A small protein that binds a surface of exposed backbone, greasy side chains and scattered charges has to pay for the water it displaces, with well-aligned hydrogen bonds and side chains that fit. Here that surface belongs to the Ran GTPase-activating protein (RanGAP) of Fuerstiella marisgermanici, possibly a single domain of it, and the binder has 63 residues.

Target sequence: MRWPWGEGGLNCVQAMPALEMLYLDNSQISDESFSEFAANCSSSNPKLSAVFLENCAITDASKAALLQLVQHPSMSKLRLTGTKISRAVFEELFAAAPELSFSYGIGGGAEE

Starting binder: MIRFIELKNGDTLAVFERDGRQKAFLLNEKQYKKVMKEVPGLSPNDEEDAEIIEEIIEKVLSQ

Predicted starting complex, target first:
């Protein structure tokens, strides 16, 4: 039985308006929890500039949330190496925010 | 300055604040235990100790 992140996972982050960097590497964050975080981060975390999701199990179901995240005005870095995000979704993210510093690969190829 | 926030699933969020800026690191139970073995004698309210604790966390996360 897996504890769902969406009901109490990262909601404490919504009270952190000074947050600049969020390290979620190797976490069990679900697509649902990530979507809730992403939907609130532009208003709750206006200074957020870097999110690290290395080796998280988020999938293409998080595409809309990732698009919201890369469009966040302060965002400069998004680390996706080792996630279950497809190359096609990654290419959409890159097209939407080509100036961001991305990492992607290990499960789908080498970082470019 | 460091806060450790225990999450319902057993993970810990380590929150660092300096000069009005915050960083947060998500640690699973294994990572949290490794960090706590290396910090005895360090104070989360002391700026030098907080920097040392942050370096320890970064090292643990890179493993």
């Amino acid at each position: 039985m897996r504890w769902p992140w969406g009901e109490g996972g990262l909601n404490c982050v919504q009270a952190m308006p000074a947050l600049e960097m969020l390290y979620l590497d190797n976490s069990q964050i679900s697509d649902e929890s990530f979507s809730e975080f992403a939907a609130n981060c532009s208003s709750s975390n206006p200074k957020l500039s870097a999110v690290f999701l290395e080796n998280c199990a988020i999938t293409d179901a998080s595409k809309a949330a990732l698009l919201q995240l890369v469009q966040h005005p302060s965002m400069s870095k998004l680390r996706l190496t080792g996630t279950k995000i497809s190359r096609a979704v990654f290419e959409e993210l890159f097209a939407a925010a080509p100036e961001l510093s991305f990492s992607y690969g290990i499960g789908g190829g080498a970082e470019e | 300055m460091i806060r450790f926030i225990e999450l319902k699933n057993g993970d810990t969020l380590a929150v660092f604040e300096r000069d009005g800026r915050q960083k947060a690191f998500l640690l699973n139970e294994k990572q949290y235990k490794k960090v706590m073995k290396e910090v005895p004698g360090l104070s989360p309210n002391d700026e030098e100790d907080a920097e040392i604790i942050e370096e320890i966390i970064e090292k643990v996360l890179s493993q």

All structures and binding outcomes here are computed, not measured. Each variant carries mutations in the binder and is compared with the template, the best design so far. The starting template has no reliably predicted binding pose.

## A charge swap in a loop

Is predicted binding preserved, improved or reduced by K8→D? Preserved, such as it is. Neither version settles convincingly on the target, so there are no contacts to interpret, and K8 stays.

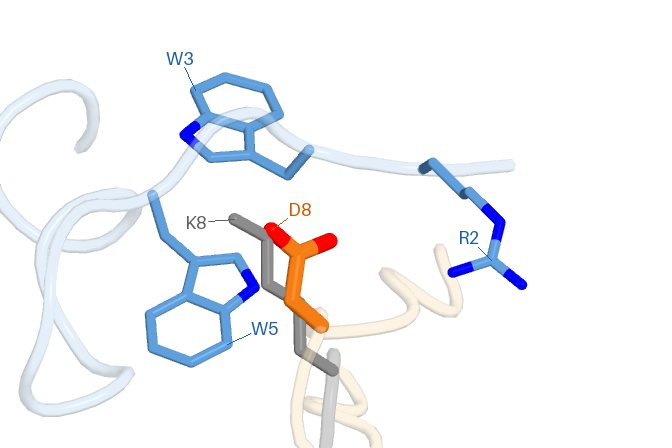
Binder K8→D with target R2, W3 and W5; close-ups show the old side chain in gray, the new in orange and target residues in blue. Throughout, dashed lines are the polar contacts of just the one model drawn; the description keeps to bonds found in a majority of the models.

## An acid on the third strand

True or false: R21→E costs the binder predicted affinity. False; little changes. Reversing this charge still yields no trustworthy pose, and the template stands.

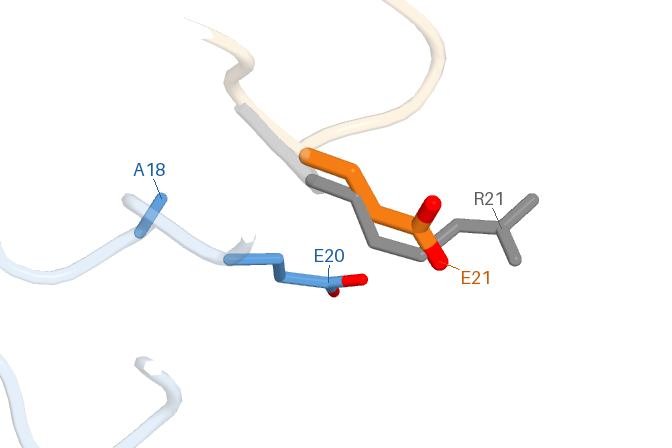
Binder R21→E with target A18 and E20.

## First strand, second helix

What are E6→R and L61→M likely to do to binding? Likely enhance it. A credible pose appears, in which binder R6 grazes target W3, while binder M61 rests against target Y23 and D25 and hydrogen-bonds through backbone to N26. Flexible methionine may mold well to the tyrosine ring, but either mutation could be responsible. Both enter the template.

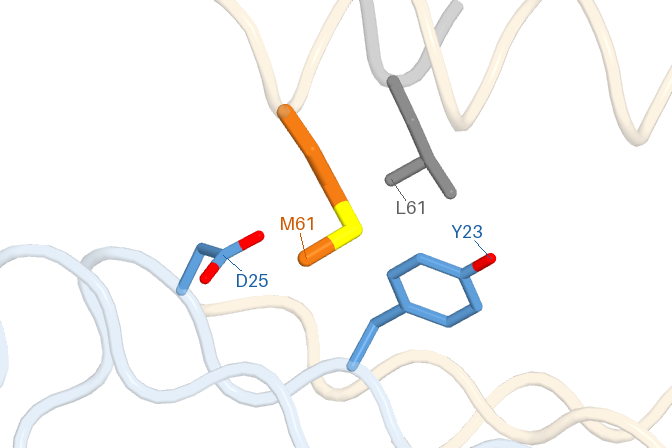
Binder L61→M with target Y23 and D25.

## Leucine for phenylalanine

Does F4→L preserve, improve or reduce modelled binding? It preserves it. Neither side chain at this first-strand position keeps steady contact with the target, and F4 remains.

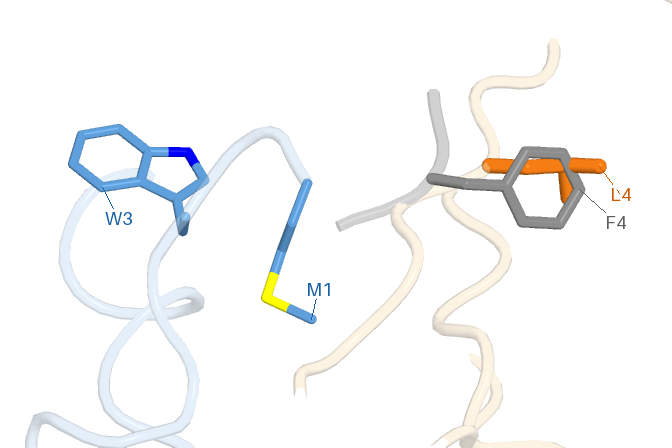
Binder F4→L with target M1 and W3.

## Two less polar side chains

True or false: R6→M with Y32→F weakens predicted binding. False; it holds. Binder position 6 gives up its faint touch on target W3, and position 32, in the first helix, has no lasting contact either way. Neither mutation is kept.

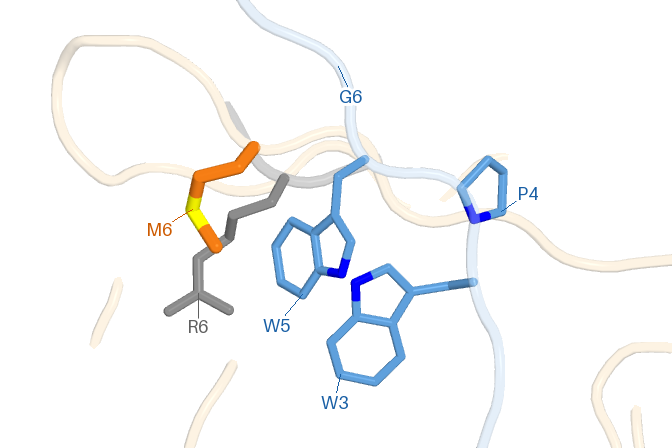
Binder R6→M with target W3, P4, W5 and G6.

## Leucine for arginine

What should we expect from R21→L? Better predicted binding. Binder R21 forms a salt bridge with target E20; leucine gives that up but still lies against the glutamate. Exposed salt bridges often earn little because water competes for both charges, so a compact nonpolar contact may be worth more. L21 joins the template.

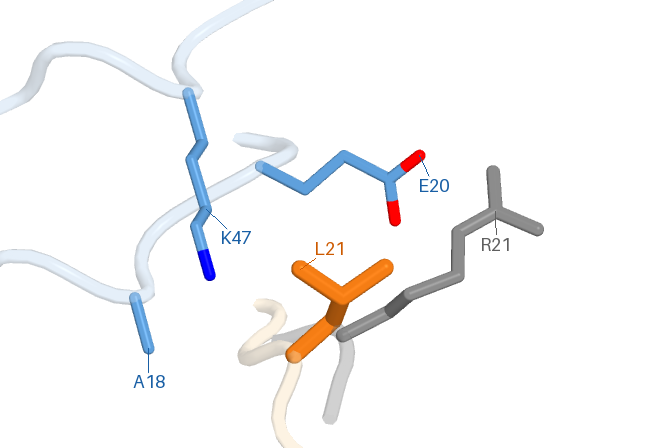
Binder R21→L with target A18, E20 and K47.

## Third strand, first helix

Is predicted binding preserved, improved or reduced by A24→V and Q31→M? Improved. Binder V24 keeps alanine's backbone hydrogen bonds to target M21 and Y23 and adds packing against L19 and L22. Binder M31, like the glutamine, only skims target D25 and N26. Elsewhere, binder V15 loses target M16, and binder Q22 loses target L19.

Valine suits strands and these greasy neighbors, making it the likelier contributor, though it is not tested alone. Both mutations carry forward.

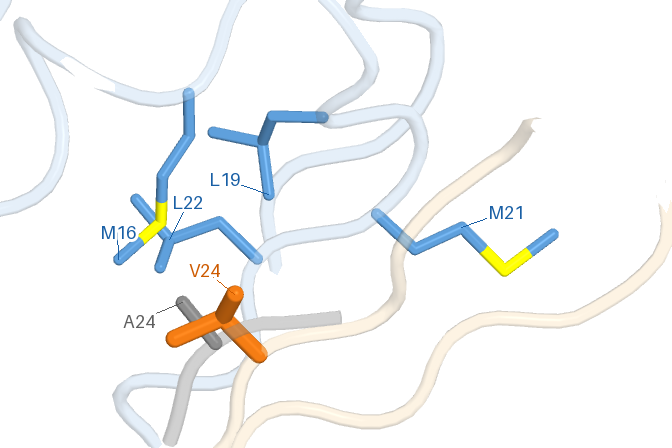
Binder A24→V with target M16, L19, M21 and L22.

## One base for another

True or false: K23→R costs predicted binding. False; it is retained. On the binder's third strand, lysine lies against target M21 and Y23, while arginine touches only M21. The lost contact appears to matter little, and K23 stays.

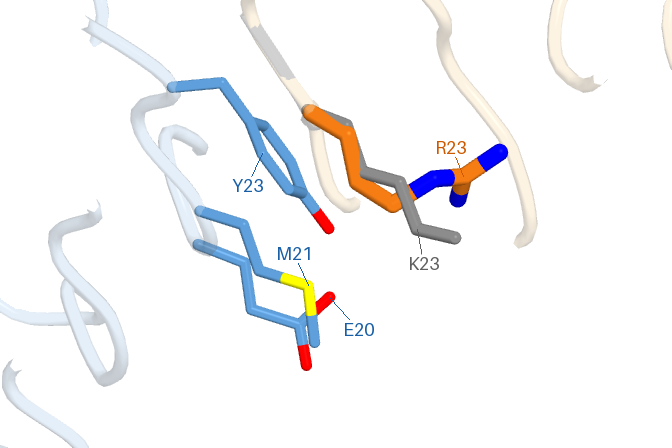
Binder K23→R with target E20, M21 and Y23.

## Moving an arginine

What are R3→M and L21→R likely to do? Likely diminish binding, and sharply. Binder L21 by now touches both E20 and K47 of the target; arginine keeps only E20, perhaps repelled by the lysine. New contacts, from binder M3 to target R2 and binder V15 to target M16, do not compensate. The reversal fits leucine's earlier advantage, but R3→M may share the blame. Both are dropped.

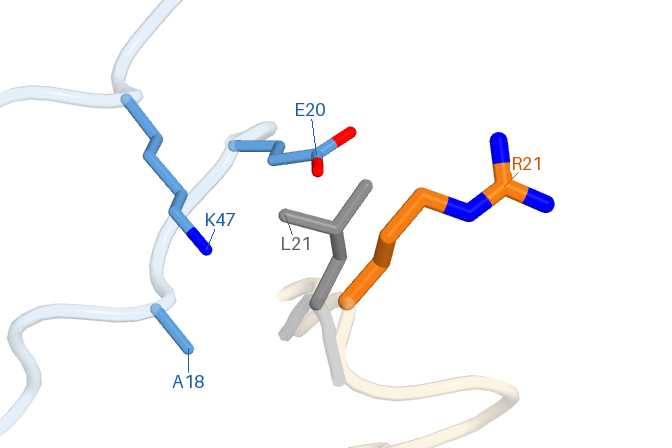
Binder L21→R with target A18, E20 and K47.

## Two hydrophobic substitutions

Do R6→I and L21→F preserve, improve or reduce modelled binding? They reduce it greatly, and no dependable pose remains. Binder R6 only brushes target M1 in the template, whereas L21 sits against target E20 and K47. A rigid ring may fit badly there, though isoleucine's part cannot be separated out. The template is unchanged.

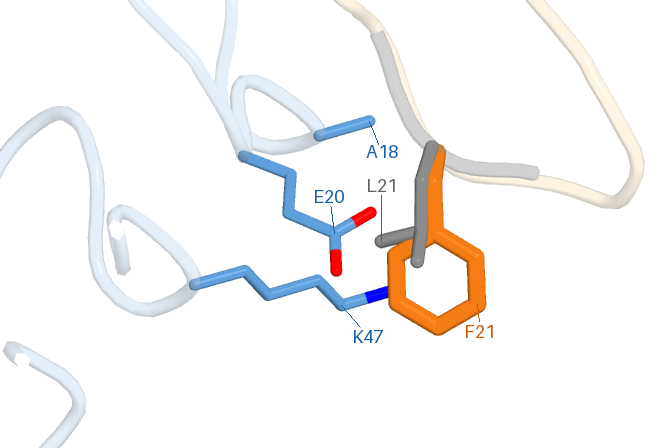
Binder L21→F with target A18, E20 and K47.

## Lysines in the helices

True or false: E29→K with E58→K costs predicted binding. False; the variant gains. Neither glutamate steadily touches the target, nor does K29, but binder K58 reaches target Y23. Lysine's long carbon chain can lie along an aromatic ring, and added positive charge may also suit this acidic target. Both are adopted, with the credit unresolved.

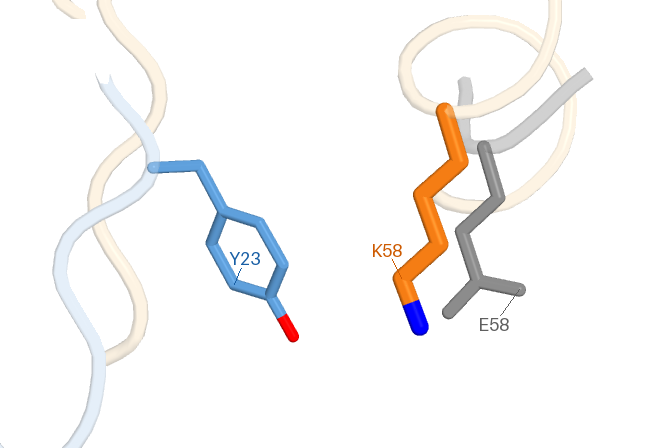
Binder E58→K with target Y23.

## Position 23 revisited

What is K23→R likely to do to binding on this template? Likely nothing. Both side chains now rest on target M21 alone, probably using the carbon stretch they have in common. Lysine stays.

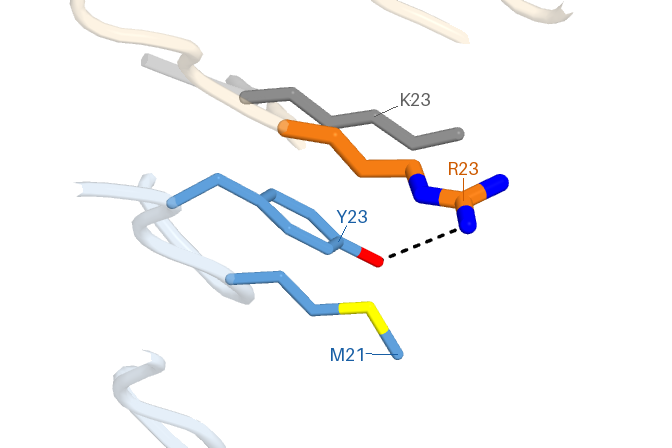
Binder K23→R with target M21 and Y23.

## An isomer and a histidine

Is predicted binding preserved, improved or reduced by L26→I and M31→H? Reduced, by a wide margin. Binder I26, on the third strand, keeps leucine's backbone bond to target Y23 and its packing on L24 and S27. Binder H31 only grazes target N26, which M31 now packs against. That loosening may contribute, but the contacts hardly explain so large a drop. Neither is kept.

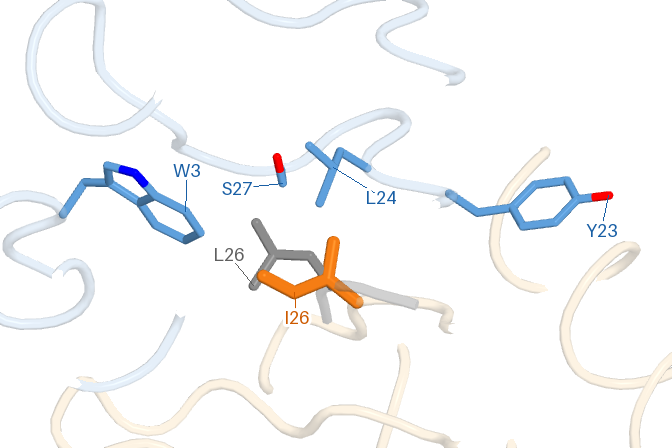
Binder L26→I with target W3, Y23, L24 and S27.

## Shifting a methyl group

True or false: I53→L weakens modelled binding. False; it is about level, although the pose shifts. Neither residue at this second-helix position holds a steady target contact, so the contacts leave the movement unexplained. I53 remains.

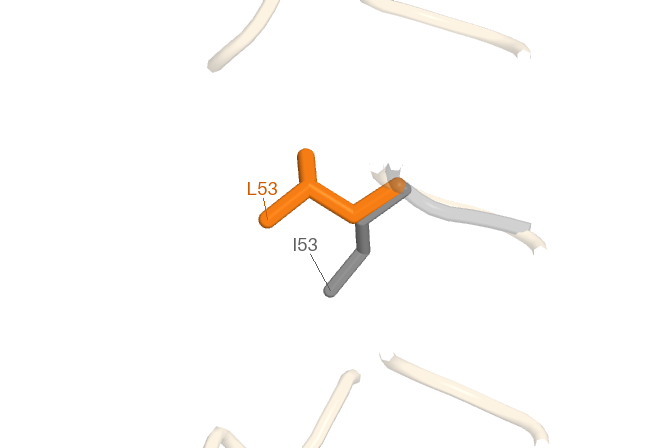
Binder I53→L, with the old binder laid onto the new pose and no target residue near enough to draw.

## Smaller at 21, larger at 26

What are L21→S and L26→F likely to do to binding? Likely diminish it. Binder S21 touches and hydrogen-bonds to target E20 but loses K47. Binder F26 keeps leucine's contacts and adds target N26, which binder M31 loses. Binder I2 also gains target W3, and binder V15 and Q22 gain target M16.

Extra contacts evidently need not mean a better fit: serine may be too small, or the ring may displace M31. Both are discarded.

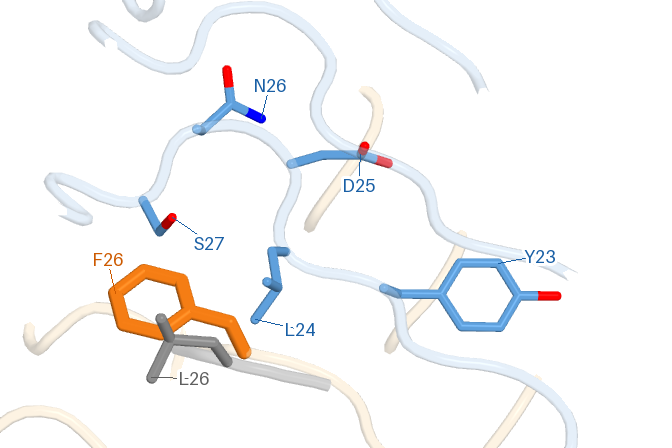
Binder L26→F with target Y23, L24, D25, N26 and S27.

## Position 4 revisited

Does F4→L preserve, improve or reduce predicted binding now? It improves it. In this template, binder F4 pairs its backbone with target P4 and G6 and leans on W5. Leucine keeps all that and adds target W3, which binder I2 now reaches too.

The smaller side chain plausibly lets the strand settle against both tryptophans, an advantage it could not offer when this position made no steady contact. L4 enters the template.

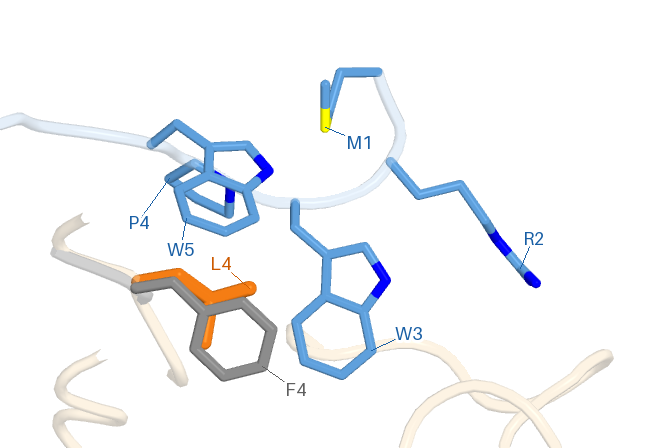
Binder F4→L with target M1, R2, W3, P4 and W5.

## Opposite charge swaps

True or false: K8→D with E48→K costs predicted binding. False; it is retained. Binder D8 forms a backbone hydrogen bond with target G8, which lysine merely brushed, while position 48 in the second helix has no steady contact either way. The template stands.

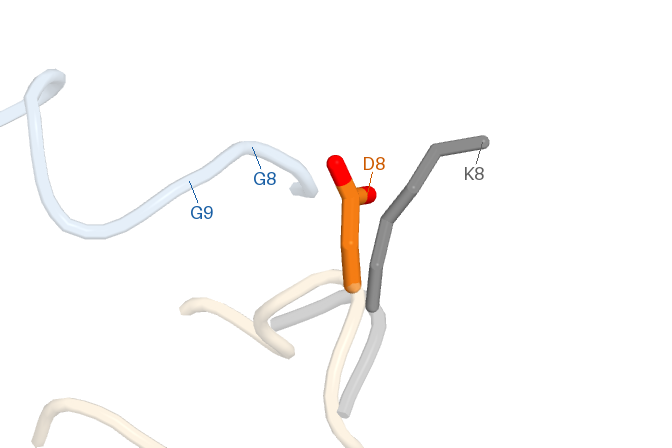
Binder K8→D with target G8 and G9.

## The aspartate alone

What is K8→D likely to do to binding by itself? Likely nothing. The backbone bond to target G8 returns without a clear benefit, which suggests E48→K was not masking one. K8 stays.

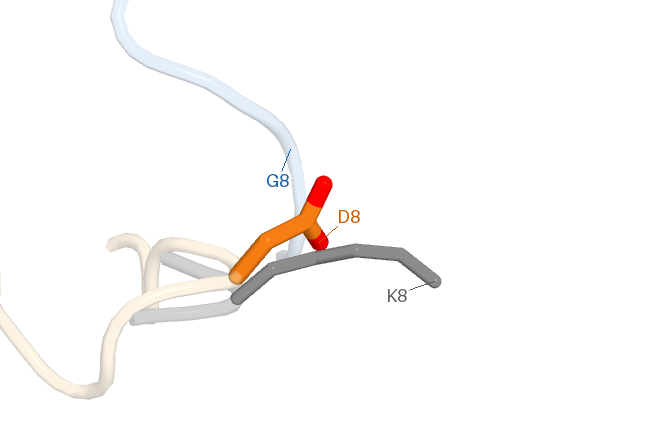
Binder K8→D with target G8.

## What this target wants

The best design carries F4→L, E6→R, R21→L, A24→V, E29→K, Q31→M, E58→K and L61→M. Its interface is confidently modelled, and its predicted binding is far better than the start's.

Final binder: MIRLIRLKNGDTLAVFERDGLQKVFLLNKKMYKKVMKEVPGLSPNDEEDAEIIEEIIKKVMSQ

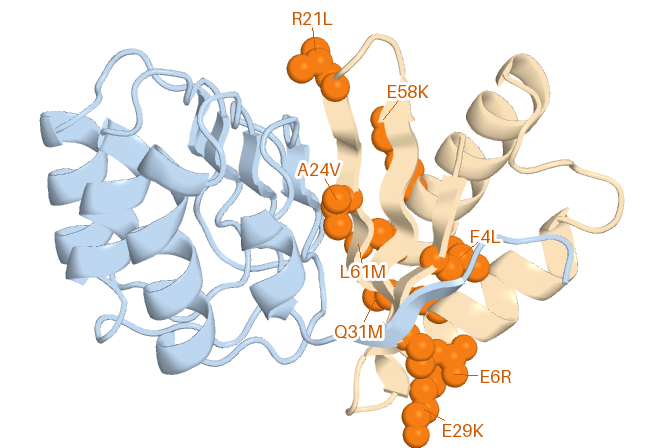
The whole final complex, with the target pale blue, the binder pale orange and side chains that differ from the start as orange spheres.

The predictions favor a binder that pairs backbone with two stretches of the target. Binder L4 and R6 hydrogen-bond along target P4 to G8, while binder Q22, V24 and L26 do so along target A18 to Y23.

Around those bonds, they favor mostly nonpolar packing. Binder I2, L4, M36, V39, P44 and I53 gather on target W3, and binder L4, R6, T12 and Y32 on W5. Binder F25, K58 and M61 cover target Y23, binder V24 meets target L19 and L22, and binder M31 meets target N26.

The clearest preferences are leucine over phenylalanine at binder position 4 and leucine over arginine at 21, beside target E20 and K47. Valine at 24, long flexible side chains at 31, 58 and 61, and arginine at 6 are also favored, though each arrived with a partner. Positions 8 and 23 tolerate the swaps tried.

The predictions argue against replacing L21 with arginine, phenylalanine or serine, or disturbing L26 and M31, with the caveat that those losses come from paired mutations. They also give little reason to chase an extra salt bridge or hydrogen bond at the expense of a snug fit.